Designing a minibinder against Cse2/CasB

The target is Cse2, also called CasB, a subunit of the Cascade surveillance complex of type I-E CRISPR systems. The site combines helical residues (R33, A34, R38, H78, R108, I126, R127, A130 and L131) with loop residues (R40, R80 and the stretch from G99 to S105). All structures and binding effects here are model predictions, and experiments might show something different.

Target sequence: MSGGTYLSFMRDADVRQVLLGWWGDLEINRADRATLRRCRSAGEVALHPAYHRLRRALRGSNSVNSEALAVVAGLLAHVRVDNPGLEFPAQMARPKGEGRGAAVSGLRFRRLLRIEQREDLLGPIIRVVALLGGKANVASLADSVYWWNENTRKRWALAYYENAPEEK

Starting binder, 79 residues: NIYKKLYKQLARLYKYEARRGASDAILDSIAAAMLEAKKLSLEERGLLGGMTEDEQEQYTKEYVVDVMYSDDDDDDDDQ

This is the structural model for those sequences.
Amino acid sequence: MSGGTYLSFMRDADVRQVLLGWWGDLEINRADRATLRRCRSAGEVALHPAYHRLRRALRGSNSVNSEALAVVAGLLAHVRVDNPGLEFPAQMARPKGEGRGAAVSGLRFRRLLRIEQREDLLGPIIRVVALLGGKANVASLADSVYWWNENTRKRWALAYYENAPEEK
Amino acid sequence: NIYKKLYKQLARLYKYEARRGASDAILDSIAAAMLEAKKLSLEERGLLGGMTEDEQEQYTKEYVVDVMYSDDDDDDDDQ
Repeated sequence: MSGGTYLSFMRDADVRQVLLGWWGDLEINRADRATLRRCRSAGEVALHPAYHRLRRALRGSNSVNSEALAVVAGLLAHVRVDNPGLEFPAQMARPKGEGRGAAVSGLRFRRLLRIEQREDLLGPIIRVVALLGGKANVASLADSVYWWNENTRKRWALAYYENAPEEK
Repeated sequence: NIYKKLYKQLARLYKYEARRGASDAILDSIAAAMLEAKKLSLEERGLLGGMTEDEQEQYTKEYVVDVMYSDDDDDDDDQ
């Protein structure tokens, strides 16, 4: 992990593998997945043992923002298939077939970028994951939400518009 | 119309099955039925005019997704 204690799911392979292992275990531990999928807030997620297993696994070698991680855990319970080929914002932009518009509309994407508070992402991102058919880049989504700030939103805009068809 | 009523029942079924932890296959089947019922309801009411087939499909999908994850039993389909 470059930069000492800063957690990066995209740049640190060991941290990424902990996340992917935890996420993959939700397929086996379907009760945990179902419980996390019912959570409406980071506060609710923070009450569940599955979240604390992830938090403890990451704390061993990282400084962990518990509140950011709770939003991440709640969102990842809705991802069914890890799709690592593109960054998450590029996945939102890519059409699902020739001649089709972006998988996530530009209007919805711009509404996402107006969200400043990480905890307000939970509902909107769950809907995006559903629009993507439950397939998302787990590490990219997690990293973006964990570090939800102005620079992340700028990077999302660049990736989305670089990959989206022209809007009509 | 009959498709609007069907859509409402399917939306309630989806939320119930999701809450009790139903399999992804079951949830996908209900969601597919919701999409079709919603599309038929809008077509019957003439509310898809001015859209290409792709735009109609995307609009319908985004609408259904918002309903599937809403806290209330919102069945208002005004455009």

In the starting complex, binder R19 in helix 1 makes a backbone hydrogen bond to target R38, while D24 and D28 in helix 2 meet target arginines. Helix 3 runs past the target's R100 loop, R108 and the patch from I126 to L131, and binder D71, just beyond that helix, pairs with target R40. Each variant is built on the incumbent, the best design so far, and compared with it. Substitutions always refer to the binder.

The first variant, D24Q with D28L, is predicted to weaken binding greatly. In the incumbent, D24 forms salt bridges with target R33, R37 and R80, and D28 also pairs with R80. Glutamine and leucine leave this positive cluster without either countercharge, and the variant has no reliable placement on the target. Lost charge pairing is the likely cause, though the two substitutions cannot be judged separately. The starting design stays.

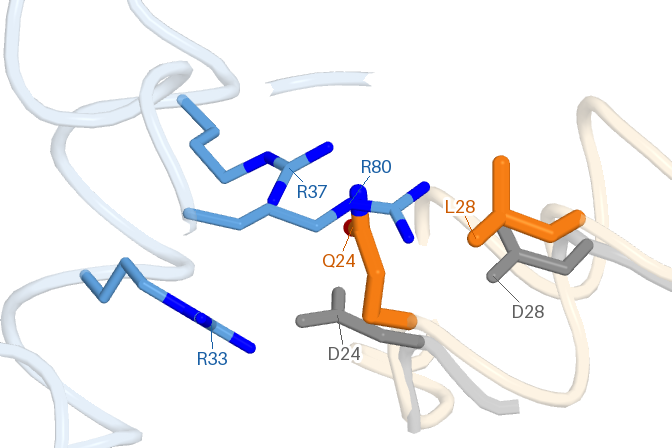
D24Q and D28L laid onto the earlier pose by target R33, R37 and R80, with old side chains gray, new ones orange and target residues blue. The close-ups each come from a single predicted structure, whose polar contacts are dashed; the discussion ignores those that don't recur across predictions.

With D24T alone, predicted binding is again sharply reduced. Threonine is close to aspartate in size and can form hydrogen bonds, but it cannot replace the salt bridges to target R33, R37 and R80. The complex becomes uncertain even with binder D28 present, which suggests that the charge at position 24 matters in its own right. Threonine is not kept.

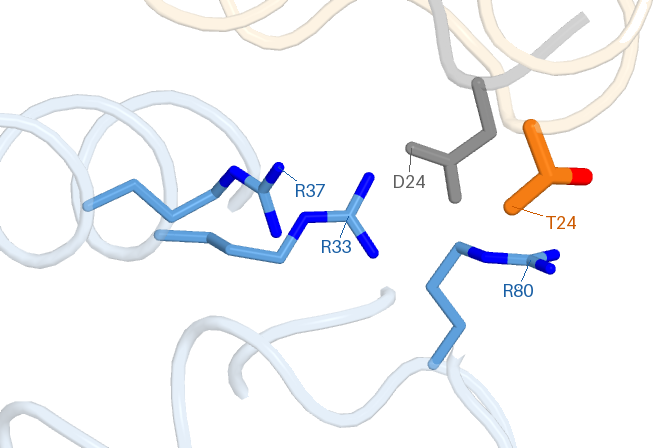
D24T with target R33, R37 and R80.

D24W gives a poorer predicted binder, though the drop is smaller. The tryptophan trades the salt bridges for packing against target R33, R37, H78 and R80. Nearby, binder A22 gains a backbone hydrogen bond to target R33, and binder D28 packs against R80. Farther off, binder D54 and E62 lose their hydrogen bonds to target G101 and S105, respectively. A broad ring lying against arginines may recover part of what the charge provides, but D24 remains.

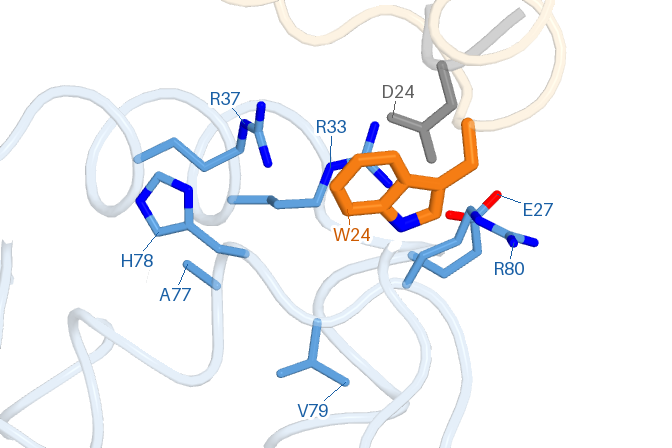
D24W among target R33, R37, H78, R80 and their neighbors.

Together, K4R and Q58L are predicted to strengthen binding. Position 4, in helix 1, has no lasting target contact as either residue. In helix 3, Q58 hydrogen bonds to the backbone of target A103, whereas L58 rests against target S105. Binder E62 also gains packing on target R108, while binder D54 loses its bond to G101. A snugger fit along the loop could explain the gain, although a contribution from R4 cannot be excluded. Both substitutions enter the incumbent.

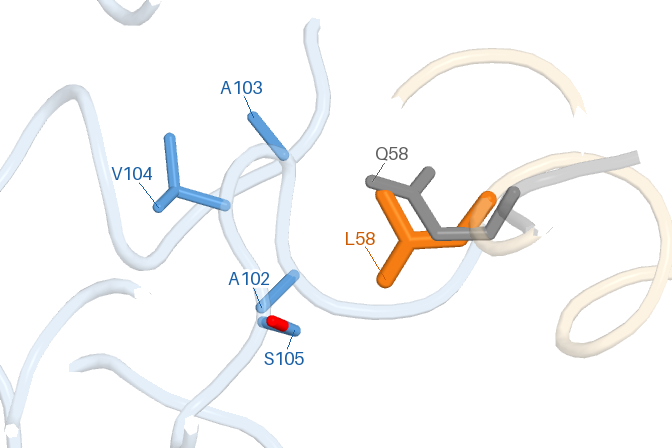
Q58L beside target A102, A103, V104 and S105.

Predicted binding is reduced by L58I. Isoleucine no longer keeps contact with target S105, and binder E62 loses its packing on R108, although the bond from binder D54 to target G101 returns. The two isomers are similarly hydrophobic, so shape is the probable difference: isoleucine branches closer to the backbone and is also less suited to a helix. Leucine stays.

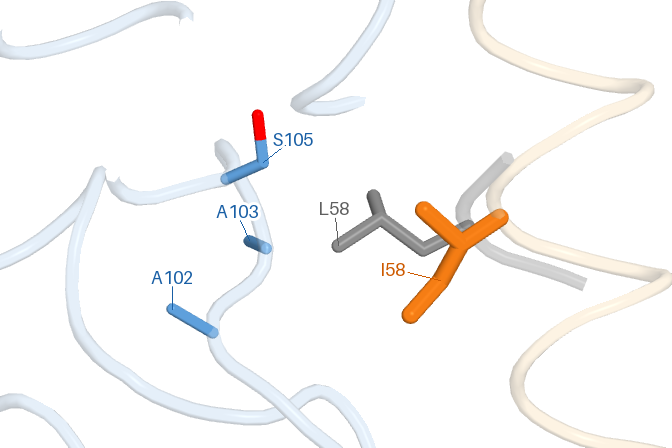
L58I with target A102, A103 and S105.

Combining E57I, L58M and D66R in helix 3 makes a much poorer predicted binder, with no dependable docking arrangement. In the incumbent, E57 pairs with target R100, L58 touches S105, and D66 bridges R108 and R127. Isoleucine removes a charge, methionine reshapes the loop contact, and arginine brings positive charge to a spot between target arginines. Repulsion there is a plausible cause, but any of the three may contribute, and none is retained.

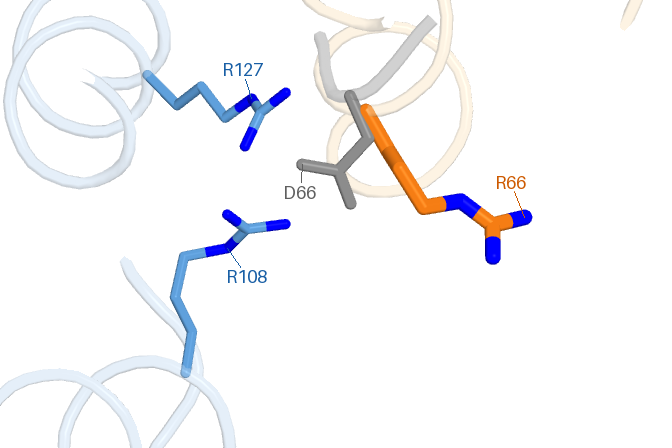
D66R laid onto the earlier pose near target R108 and R127.

E57L, E62R and Y69T together are predicted to weaken binding severely. Besides removing the salt bridge from E57 to target R100, they reverse the charge of E62, which hydrogen bonds to target S105, pairs with R108 and packs against L131. They also shrink Y69, whose ring covers target I126, R127 and A130. The variant finds no convincing position on the target and is discarded. With charge and packing both disturbed, the loss cannot be assigned to one substitution.

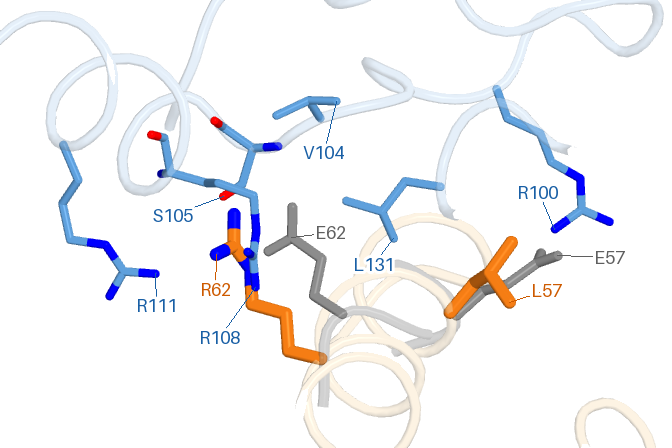
E62R and E57L laid onto the earlier pose, with target R100, S105, R108, R111 and L131.

With Q9A and D72S, predicted binding is improved. Neither position 9 in helix 1 nor position 72 in the tail holds a steady contact with the target, before or after, so the contacts do not explain the result. Alanine generally favors helices, and serine trims the charge of a very acidic tail, but these are only possible reasons. Both are carried forward.

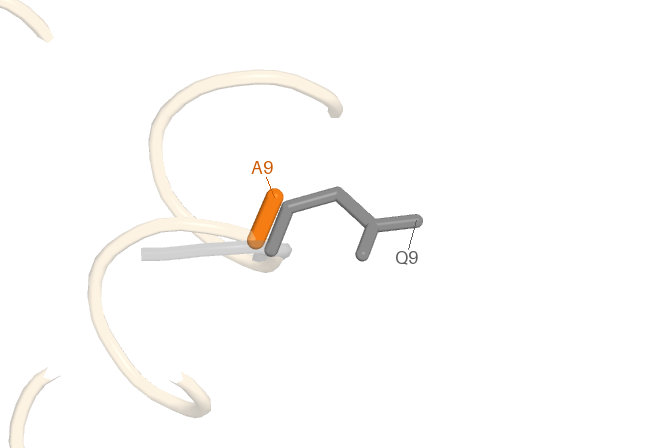
Q9A, with no target residue close enough to draw.

The pair D54Q and L58H greatly reduces predicted binding. In the incumbent, D54 lies against target R100 and forms a salt bridge with it, while L58 packs on S105. Glutamine is neutral, and histidine puts a polar ring in place of leucine's aliphatic side chain. The binder's placement becomes unreliable, perhaps because both holds on the same target loop change at once. The incumbent stands.

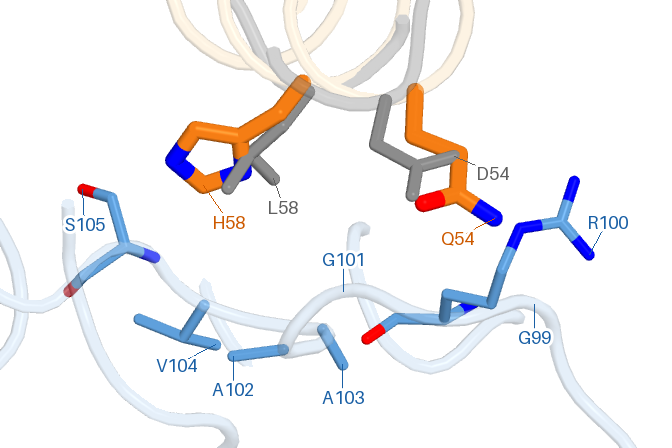
L58H and D54Q laid onto the earlier pose along the target loop from G99 to S105.

R4K with L58Q, which restores both starting residues, is predicted to weaken binding. Position 4 still has no steady target contact. Q58 recovers its hydrogen bond to the backbone of target A103 but gives up leucine's packing on S105. This agrees with the earlier comparison in the opposite direction, though the two positions again change together. R4 and L58 are retained.

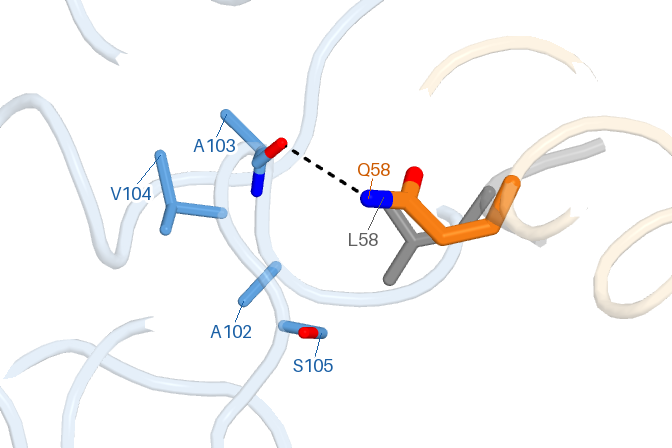
L58Q next to target A102, A103, V104 and S105.

The variant carrying L40K, L47K and T60V is a better predicted binder. These positions lie in helix 2, the following loop and helix 3, and none engages the target consistently in either design. The only contact gained is the hydrogen bond from binder D54 to the backbone of target G101. Lysine may suit exposed positions better than leucine, and valine may help the binder's own packing, but the contacts leave the cause open. All three join the incumbent.

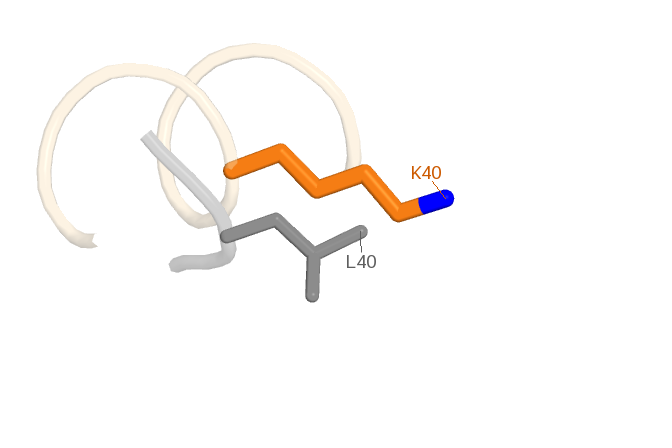
L40K, with no target residue near enough to be shown.

M68R on its own is predicted to weaken binding drastically. M68, late in helix 3, has no persistent target contact, yet with arginine there the complex is no longer placed with confidence. No lost contact of the methionine accounts for this. The new charge may be repelled by nearby target R80, or methionine may be needed to support the binder's fold. M68 stays.

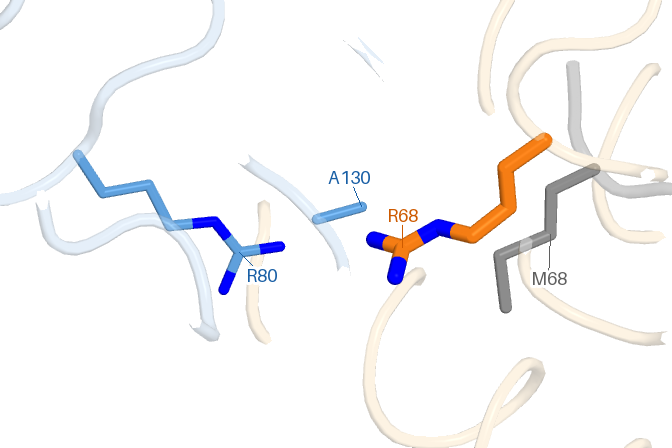
M68R laid onto the earlier pose near target R80 and A130.

Predicted binding is reduced when R19K is paired with K40A. In the incumbent, binder R19 packs against target R38 as well as making its backbone hydrogen bond, whereas K19 only grazes that residue. Binder position 40 stays out of contact. Arginine's flat guanidinium group can stack against another arginine in a way lysine cannot, which may explain the loss, although K40A could share in it. Neither substitution is kept.

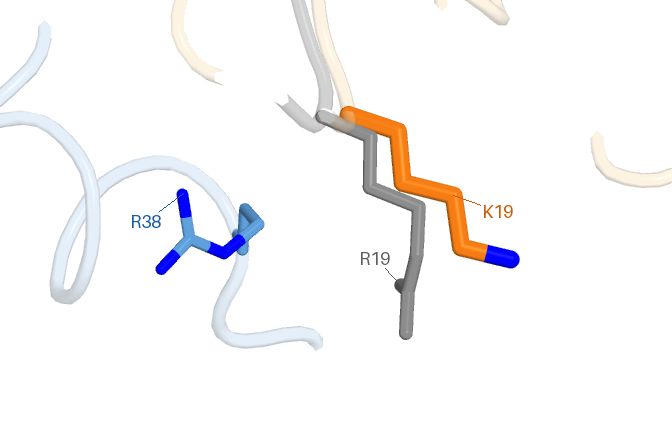
R19K beside target R38.

Y7F is predicted to strengthen binding. It removes a hydroxyl from a helix 1 residue that has no steady target contact in either form. The interface gains nothing visible, and binder D54 again loses its bond to target G101. The benefit may therefore be indirect, perhaps through better burial of the ring within the binder. F7 becomes part of the incumbent.

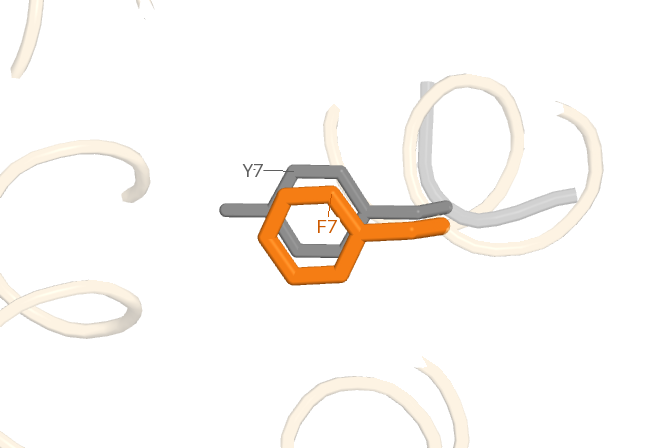
Y7F, with no target residue within drawing distance.

D24N, E62R and D71E together yield a far poorer predicted binder that has no well-defined position on the target. Asparagine removes the charge that pairs with target R33 and R80 in the incumbent. Arginine replaces the glutamate that engages target S105, R108 and L131, and D71E keeps its charge but lengthens the partner of target R40. The first two seem the likelier causes, given the other results at those positions, though none is isolated here. The incumbent is unchanged.

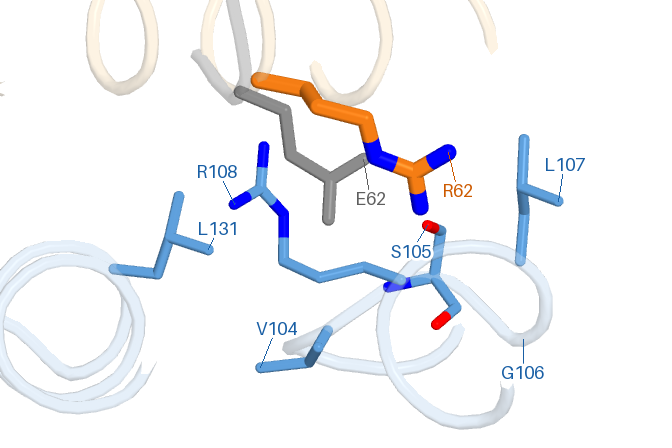
E62R laid onto the earlier pose by target V104 to R108 and L131.

The best design overall is the one that gained Y7F, and its predicted binding is greatly improved over the start, with a confidently modelled interface. It carries K4R, Y7F, Q9A, L40K, L47K, Q58L, T60V and D72S, of which only L58 steadily touches the target.

Final sequence: NIYRKLFKALARLYKYEARRGASDAILDSIAAAMLEAKKKSLEERGKLGGMTEDEQELYVKEYVVDVMYSDSDDDDDDQ

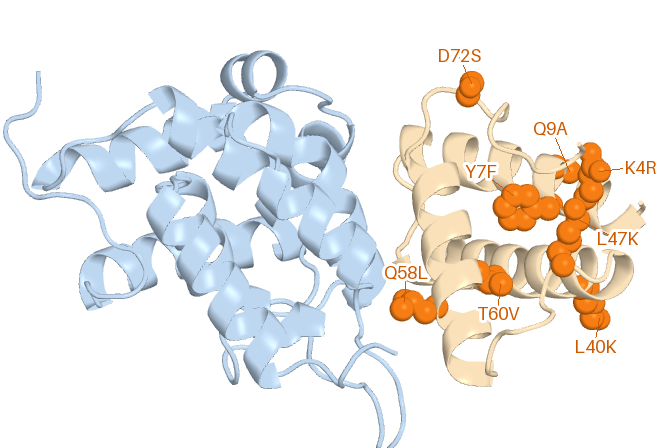
The final complex, with the target pale blue, the binder pale orange and side chains that differ from the start as orange spheres.

The predictions favor a binder that meets this target's arginines with acidic side chains: D24 and D28 at target R33 and R80, D54 at R100, E62 and D66 at R108 and R127, and D71 at R40. The evidence is clearest for D24, since the others change only in combination. Around these charges, the favored design has leucine at 58 against target S105, arginine at 19 against R38, and K61, V65 and Y69 covering the target patch from I126 to L131. The bond to target G101 comes and goes in better and poorer predicted binders alike, so it is a weak guide.

The models argue against neutralizing or reversing the interface acids, placing isoleucine at 58, or putting arginine at 68. With the charge pairs preserved, they leave room for gains at positions away from the target, such as phenylalanine at 7.